Antibody variants against human PPT2

The surface that this antibody covered on human lysosomal thioesterase PPT2 was a patch of short helices and the loops between them. Aromatic and aliphatic side chains made up much of it, with charged and polar residues nearby. Every structure and binding outcome described here came from computational prediction, and none was measured.

The target sequence was: SYKPVIVVHGLFDSSYSFRHLLEYINETHPGTVVTVLDLFDGRESLRPLWEQVQGFREAVVPIMAKAPQGVHLICYSQGGLVCRALLSVMDDHNVDSFISLSSPQMGQYGDTDYLKWLFPTSMRSNLYRICYSPWGQEFSICNYWHDPHHDDLYLNASSFLALINGERDHPNATVWRKNFLRVGHLVLIGGPDDGVITPWQSSFFGFYDANETVLEMEEQLVYLRDSFGLKTLLARGAIVRCPMAGISHTAWHSNRTLYETCIEPWLS

The binder was an antibody Fv, which began as: VH: QVQLVQSGAEVKKPGSSVKVSCKASGYTFSSYAISWVRQAPGQGLEYLGYIIPIYEIANYNEKFKGRVTITADKSTSTAYMELSSLRSEDTAVYYCARVDFDEYGSYFMDVWGQGTMVTVSS VL: DVVMTQSPLSLPVTLGQPASISCRSSQSLVWRDGNTYLNWFQQRPGQSPRRLIYKVSDRDSGVPDRFSGSGSGTDFTLKISRVEAEDVGVYYCMQSTHKPFTFGQGTKLEIK

This is the structural model for those sequences.
């Protein structure tokens, strides 16, 4: 039989968005128990990411307890950051495959409709003033805002991303790395036609330098210092990179070819 | 002109609830947070919490968690604060105030309502 | 909670003379972005509060230049260079660096 699958949704999202993904799993892995977590739906997804991590942790504990052989995580967009933090804070997780479906793992530096609703007079070049303030850090989208032109502010003021990346000192950083490294596989999915994740290489732990030139994962300080275990995972052969062109941000969980190529092989 | 108009004074018994309204005009209601602050007679100001109407999710001062509910109705441009399990020490003037998120990240309660006196007595 | 302590609590001042109000916080108000979110409010008799100063020293729109704010870390001052009759009221400092937001006890300014 197949390991249970837990699905974590993204910003302004709900469990219904994954109906096609559920069909694909049922077709290729019949009898698989799939749970799409119905927490922090819609506008609740703007709550601080540490609150979301705590709530999702409470929801996954009984699922993991019933499956001592392990589980898989499929985590979409903002949900991929929730899941990565979850794997760091849980010393008792039993996740085999962590499948990150177009998630802004190194942050976001792109205008979105949600940011325009919250801060209607702001553009990406000046959002650092709001997002790195105490008020701004109360919104999830600001918890992973990463302005490459104000990296000092990001490093010092980020309440979430700079901490889980080990870019700012935290007393739990060593324990978080140890916990994250217990994952069997890290499957990174994304592509150049996503249209929302900016840069799209953030889904592969790439990001802009100060000139907005993309540095790939292996060029990032967090990789080179192995701050949360990326270098170790790569050396074990545990990182799978699965880029796919032609898929927009809302289509990752409803494209059969993407499922068959990038997801299906990891649902043992 | 930007204006916040609150509901009228209330006299309540201990153990009951009060719901104060705050009707906004002169601006785009959903674009600004509404904060609630109270002032007991002869005392200073005390922060209760806020709501951002566009996503209808509120944040509260932990002191009042479980007793205060802050909501918003975008169709009427009205925010509400409800305080339950009233005690005599909840006697205060309750203010709503608009919070501006300017492009420089400044926080200010720039427009205040006129205040609503809530008296809790047996 | 961050405790904000004002001094003095009552401040009688002669018209045309300077006034100075102190505010101290139990914790640093410097946020990780380098900014200090310390505000000053004025409440005239019978009116709602009005913000005078934000970020320690920045005057709000329409606030006369006789009002100035200064300070850093945990120690802050509001100054009125020449007190006018319209300045009568209660002045509050307020921090918005830490949750919950908290106010000082207030300083009542009176003309003697």
């Amino acid at each position: 039989s197949y390991k249970p699958v837990i699905v974590v949704h993204g910003l302004f999202d709900s469990s219904y968005s994954f109906r096609h993904l559920l069909e694909y799993i049922n077709e290729t892995h019949p009898g698989t128990v799939v749970t799409v977590l119905d927490l922090f739906d819609g506008r609740e997804s703007l709550r601080p990411l540490w609150e979301q991590v705590q709530g999702f942790r409470e929801a996954v504990v009984p699922i993991m307890a019933k499956a001592p052989q392990g589980v898989h995580l499929i985590c979409y967009s903002q949900g991929g950051l929730v899941c990565r933090a979850l794997l760091s804070v849980m010393d008792d997780h039993n996740v085999d495959s962590f499948i990150s479906l177009s998630s802004p793992q190194m942050g976001q530096y792109g205008d979105t409709d949600y940011l325009k609703w919250l801060f209607p007079t702001s553009m990406r070049s000046n959002l650092y003033r709001i997002c790195y303030s105490p008020w701004g850090q109360e919104f999830s989208i600001c918890n992973y805002w990463h302005d490459p032109h104000h990296d000092d502010l990001y490093l010092n003021a980020s309440s979430f991303l700079a901490l889980i990346n080990g870019e700012r000192d935290h007393p739990n950083a060593t324990v978080w790395r140890k916990n994250f490294l217990r994952v069997g596989h890290l499957v990174l999915i994304g592509g150049p036609d996503d249209g929302v994740i900016t840069p799209w290489q953030s889904s592969f732990f790439g990001f802009y330098d100060a000139n907005e030139t993309v540095l790939e994962m292996e060029e990032q300080l967090v990789y080179l210092r192995d701050s949360f275990g990326l270098k170790t995972l790569l050396a074990r052969g545990a990182i799978v990179r699965c880029p796919m062109a032609g898929i927009s941000h809302t289509a990752w969980h409803s494209n059969r070819t993407l499922y068959e190529t990038c997801i299906e092989p990891w649902l043992s | 002109q930007v204006q916040l108009v609150q509901s009228g004074a209330e006299v309540k018994k201990p153990g009951s609830s009060v719901k104060v309204s705050c009707k906004a005009s002169g601006y785009t209601f959903s674009s600004y947070a509404i904060s609630w602050v109270r002032q007991a007679p002869g005392q200073g100001l005390e922060y209760l919490g806020y709501i951002i109407p566009i996503y209808e999710i509120a944040n509260y001062n932990e002191k009042f968690k479980g007793r205060v509910t802050i909501t918003a109705d975008k169709s009427t441009s009205t925010a509400y604060m409800e305080l339950s399990s009233l005690r005599s020490e909840d006697t205060a003037v309750y203010y709503c105030a608009r919070v501006d998120f300017d492009e420089y990240g400044s926080y200010f309660m720039d427009v205040w309502g006129q205040g609503t006196m809530v008296t809790v007595s047996s | 909670d961050v405790v904000m302590t004002q001094s003095p609590l009552s401040l009688p001042v002669t018209l045309g003379q300077p006034a100075s109000i102190s505010c101290r916080s139990s914790q640093s108000l410097v946020w990780r972005d380098g900014n200090t979110y310390l505000n000053w409010f004025q409440q005239r008799p019978g009116q709602s509060p009005r913000r005078l100063i934000y970020k320690v020293s920045d005057r709000d729109s329409g606030v006369p230049d006789r009002f100035s704010g200064s300070g850093s870390g945990t120690d802050f001052t509001l100054k009125i260079s020449r007190v006018e009759a319209e300045d009568v009221g209660v002045y509050y400092c307020m921090q918005s660096t830490h949750k919950p937001f908290t106010f000082g006890q207030g300083t009542k300014l009176e003309i003697k």

Residues were numbered sequentially along each chain, rather than by an antibody scheme. In the starting model, heavy-chain CDR-H2 lay against target Arg43, Leu46, Leu118 and Phe139. Side chains from both antibody chains gathered around target Trp135, and the light chain also covered target Pro134 and Glu138. Each candidate carried one mutation and was compared with the working design, meaning the best design up to that point.

The first candidate carried heavy-chain F108L, in CDR-H3, and predicted binding was essentially unchanged. Neither the phenylalanine nor the smaller leucine kept a consistent contact with PPT2, although the antibody shifted on the surface. Heavy-chain Tyr55 gained hydrogen bonds with target Arg43, Trp117 and Leu118, while heavy-chain Ala33 and Tyr50 came away from target Trp135. The gains and losses may have cancelled, and the starting sequence remained the working design.

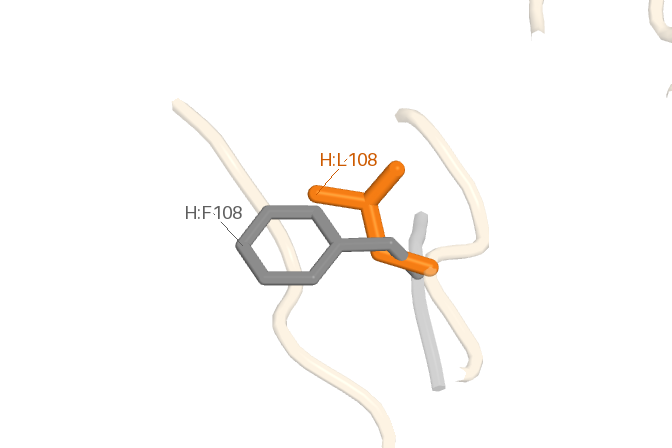
Heavy-chain F108L is shown with the old side chain in gray and the new one in orange, while target residues, blue in these close-ups, lie too far away to appear. Here and below, any dashes link polar atoms that lie close in one sampled model; the text counts only contacts that most of the models share.

Heavy-chain F108D put a negative charge at the same position and was predicted to be harmless, though no improvement. Aspartate had no lasting contact with the target either, which may be why the charge was tolerated. Elsewhere, heavy-chain Phe101 reached target Phe139 and heavy-chain Tyr55 lost its packing against target Arg43, among other exchanges. The mutation was not kept.

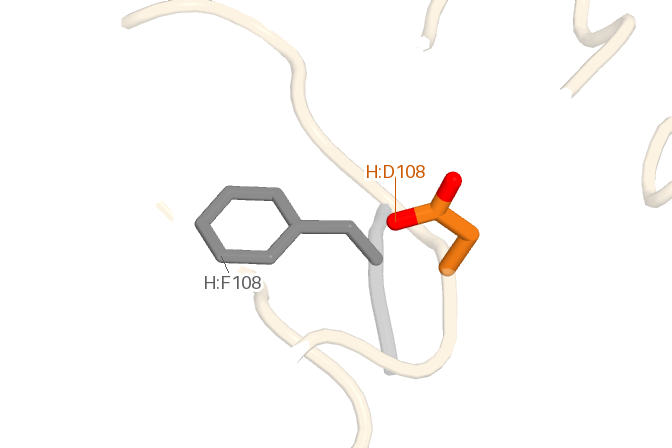
Heavy-chain F108D is shown with no target residue near enough to be drawn.

In CDR-H2, heavy-chain Y55M left predicted affinity about where it had been. The tyrosine had rested against target Arg43, Leu46, Leu118 and Phe139. Methionine kept the first three, exchanged Phe139 for Phe12 and Trp117, and hydrogen-bonded to Arg43 through its backbone. A flexible nonpolar chain could apparently stand in for the ring on this largely hydrophobic surface, but without advantage, so tyrosine stayed.

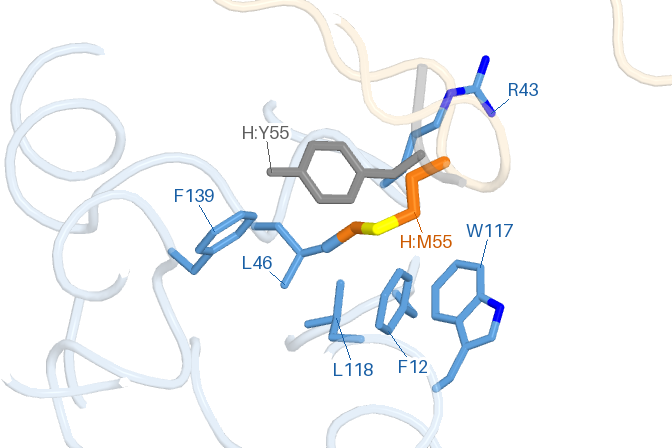
Heavy-chain Y55M is shown among target Phe12, Arg43, Leu46, Trp117, Leu118 and Phe139.

With heavy-chain F108P, predicted binding was stronger. The contacts did not explain this: proline, like phenylalanine, had no consistent partner on PPT2, and heavy-chain Ala33 even lost touch with target Trp135. Proline restricts the backbone in a way that phenylalanine, leucine and aspartate do not, so it may have steadied a useful shape of CDR-H3. This candidate became the working design.

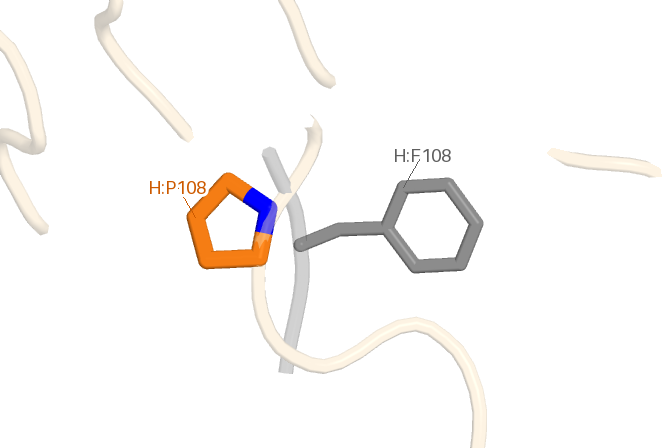
Heavy-chain F108P is shown without target residues, none being within drawing range.

The next candidate, heavy-chain Y50F in CDR-H2, was strongly disfavored by the calculation. The tyrosine had lain against target Trp135, whereas with phenylalanine the antibody could not be placed reliably on the target. The two side chains differ only by a hydroxyl, which suggested a polar role for that group, although the earlier packing contact did not reveal one. Tyrosine was retained.

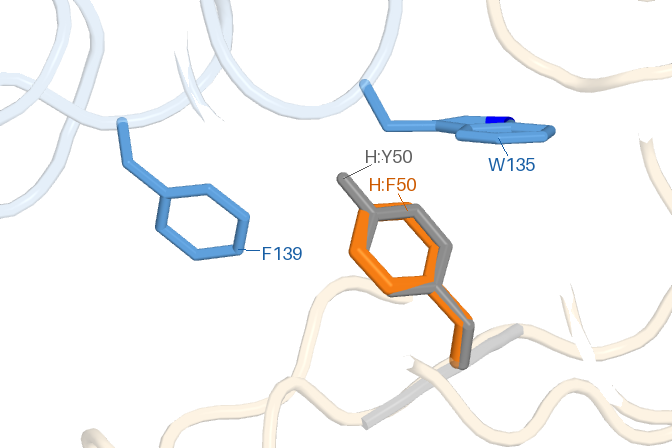
Heavy-chain Y50F is shown in an overlay of the two binders, beside target Trp135 and Phe139.

Predicted affinity decreased sharply with heavy-chain V99K, in CDR-H3. Valine had only grazed target Trp135 in the working design, and the lysine variant gave no trustworthy binding arrangement. A long, charged side chain was probably hard to accommodate where a compact nonpolar one had sat at the base of the loop. The working design kept its valine.

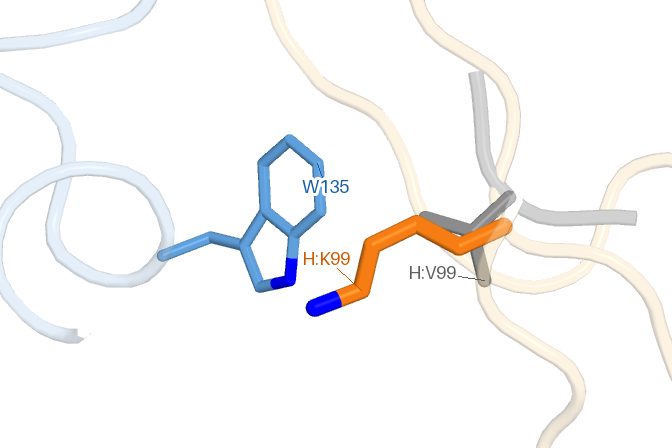
Heavy-chain V99K is shown next to target Trp135.

Heavy-chain Y55F removed the hydroxyl from that CDR-H2 tyrosine, and predicted binding was greatly improved. Tyrosine had contacted target Leu46, Leu118 and Phe139. The antibody now settled into a different position, with phenylalanine against target Phe139, Ile141 and Cys142. Burying a hydroxyl without a partner is costly, so the plain ring plausibly suited this nonpolar site better than tyrosine, while offering a rigid face that methionine lacked.

Other contacts moved with it. Heavy-chain Tyr50 gained a hydrogen bond to the backbone of target Trp135, and heavy-chain Lys74 no longer sat near the like charge of target Arg43, although light-chain Trp31 lost a hydrogen bond to the backbone of target Tyr132. The mutation was carried forward alongside heavy-chain Pro108.

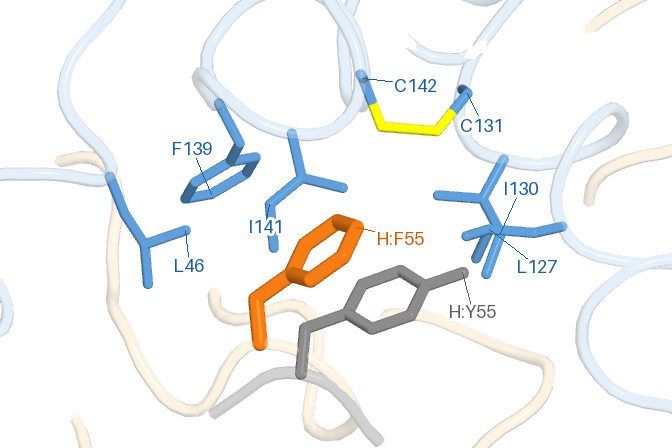
Heavy-chain Y55F is shown in overlay with target Leu46, Leu127, Ile130, Cys131, Phe139, Ile141 and Cys142.

When heavy-chain F55E replaced that ring with a carboxylate, predicted binding was much weaker. In place of the packing against target Phe139, Ile141 and Cys142, there was no dependable model of the complex. This fitted the picture of a hydrophobic site, where glutamate would have to shed water with little compensation. Phenylalanine stayed.

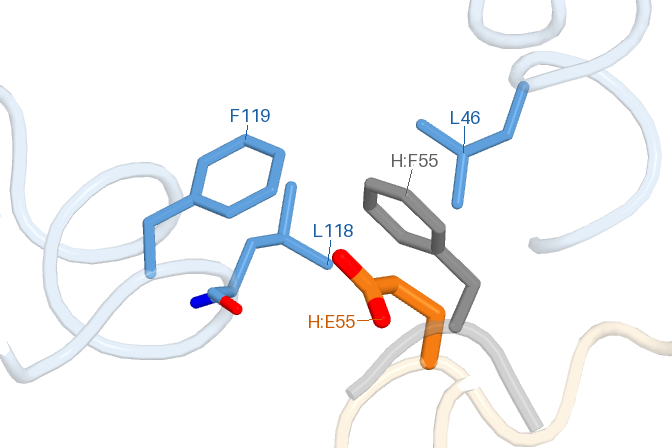
Heavy-chain F55E is shown in overlay near target Leu46, Leu118 and Phe119.

Light-chain W31F, in CDR-L1, was predicted to be harmful. Tryptophan had spread across target Tyr132, Ser133, Pro134, Gln137 and Ala157, but phenylalanine reached only Ser133 and Pro134. Heavy-chain contacts were rearranged too, with Phe55 losing target Phe139 and Ile141. The breadth of the indole ring seemed to matter on this stretch of surface, and the candidate was set aside.

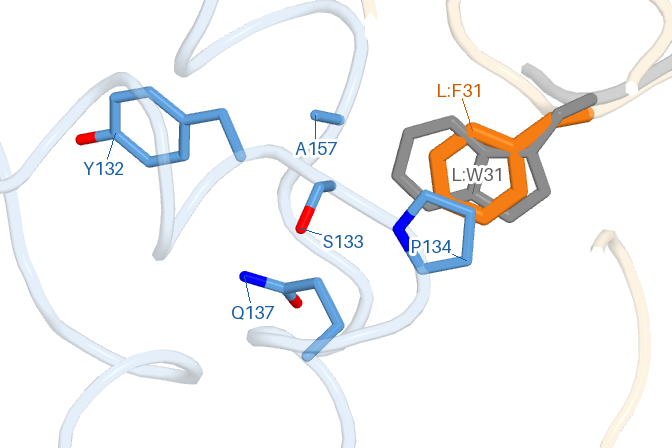
Light-chain W31F is shown against target Tyr132, Ser133, Pro134, Gln137 and Ala157.

For light-chain K99M, in CDR-L3, predicted binding was severely reduced. Lysine had lain along target Glu138 and formed a salt bridge with it. With methionine, similar in reach but uncharged, the calculation found no convincing placement for the antibody. The likely cause was loss of the amino group, which supplies both charge and hydrogen bonds, and lysine was kept.

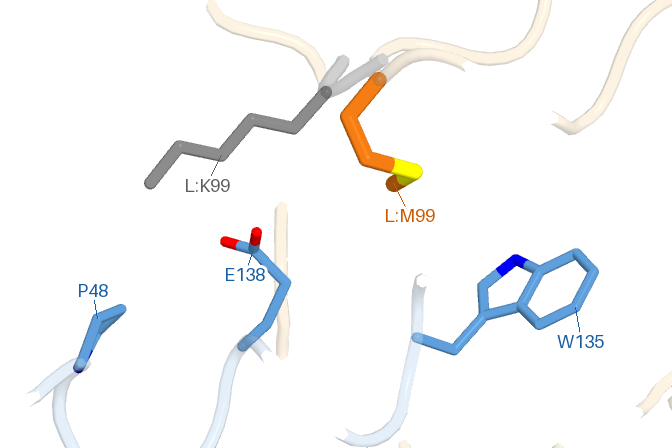
Light-chain K99M is shown with target Pro48, Trp135 and Glu138.

Heavy-chain I57A shortened a CDR-H2 side chain, and predicted affinity increased. Isoleucine had touched target Arg43, Leu46 and Phe139, whereas alanine touched only Phe139. Lost contacts could not in themselves account for a gain, but the branched side chain may have been crowding the loop against the target. Alanine joined the working design.

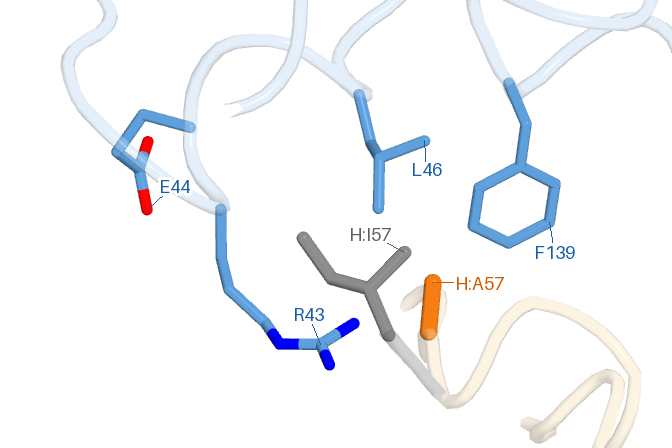
Heavy-chain I57A is shown beside target Arg43, Glu44, Leu46 and Phe139.

The candidate with light-chain D33H, in CDR-L1, had weaker predicted binding. Aspartate had only brushed target Asn156, and histidine packed against it more fully. Meanwhile, light-chain Lys99 lost its hydrogen bond to the backbone of target Pro134, although the heavy chain gained contacts with target Leu46 and Tyr128. The added bulk or the missing negative charge may have unsettled the light-chain loops, but the contacts gave no clear answer. Aspartate remained.

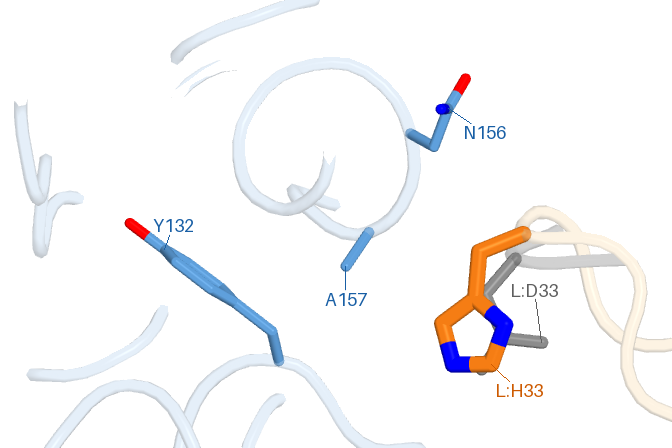
Light-chain D33H is shown near target Tyr132, Asn156 and Ala157.

Light-chain T97Y, in CDR-L3, made no appreciable difference to predicted binding. Threonine and tyrosine both made only glancing contact with target Pro134, so the large ring apparently found little new surface to cover. Nearby, light-chain Arg32 traded packing against target Ala157 for a hydrogen bond to the backbone of target Asn156. The mutation was not adopted.

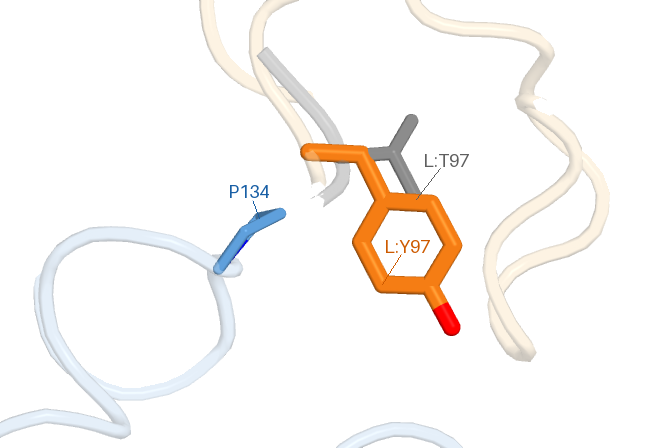
Light-chain T97Y is shown beside target Pro134.

With heavy-chain S30W, in CDR-H1, predicted affinity stayed about level. Serine had skimmed target Ile130, while tryptophan leaned on target Pro120. Across the interface, light-chain Lys99 lost its salt bridge to target Glu138 and its hydrogen bond to the backbone of target Pro134. Either the new packing offset these losses, or the lysine's value went beyond those bonds. Serine was retained.

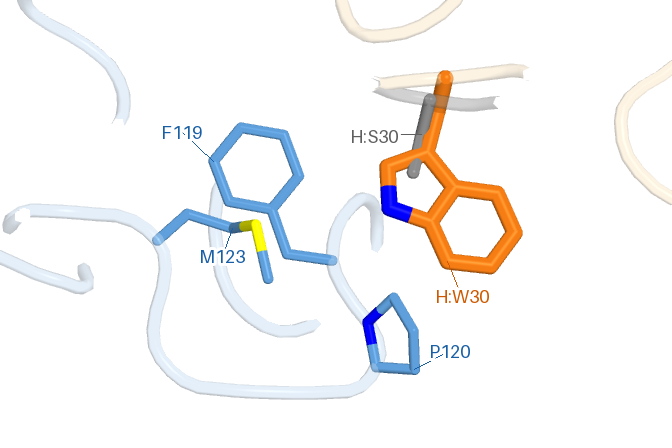
Heavy-chain S30W is shown with target Phe119, Pro120 and Met123.

The best design overall combined heavy-chain Y55F, I57A and F108P with the starting light chain. Its predicted binding was much stronger than that of the starting design, and its interface was modelled with confidence.

Its sequence was: VH: QVQLVQSGAEVKKPGSSVKVSCKASGYTFSSYAISWVRQAPGQGLEYLGYIIPIFEAANYNEKFKGRVTITADKSTSTAYMELSSLRSEDTAVYYCARVDFDEYGSYPMDVWGQGTMVTVSS VL: DVVMTQSPLSLPVTLGQPASISCRSSQSLVWRDGNTYLNWFQQRPGQSPRRLIYKVSDRDSGVPDRFSGSGSGTDFTLKISRVEAEDVGVYYCMQSTHKPFTFGQGTKLEIK

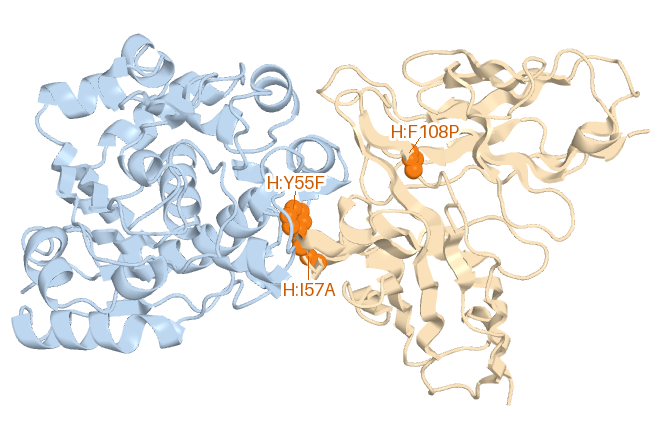
The whole complex is shown with PPT2 in pale blue, the antibody in pale orange, and the side chains from heavy-chain Y55F, I57A and F108P as orange spheres.

Taken together, the predictions favored a binder that enclosed target Trp135 and Phe139 with largely nonpolar side chains. In the final model, heavy-chain Tyr50, Val99, Phe101 and Pro108 all met Trp135, as did light-chain Ser96 and Phe101. The calculation preferred a ring with a hydroxyl at heavy-chain position 50, a compact nonpolar residue at 99, and proline at 108, whose benefit had appeared before it made any steady contact. Around target Phe139, it preferred a plain aromatic ring at heavy-chain position 55 and a small side chain at 57.

On the light chain, the predictions favored the broad tryptophan at position 31 over target Pro134 and its neighbors, aspartate rather than histidine at 33, and lysine at 99 facing target Glu138. Extra bulk at heavy-chain position 30 or light-chain position 97 brought no predicted gain. The changes to avoid most, by these calculations, were putting a charge at heavy-chain position 55 or 99, removing the hydroxyl of heavy-chain Tyr50, and giving up the amino group of light-chain Lys99.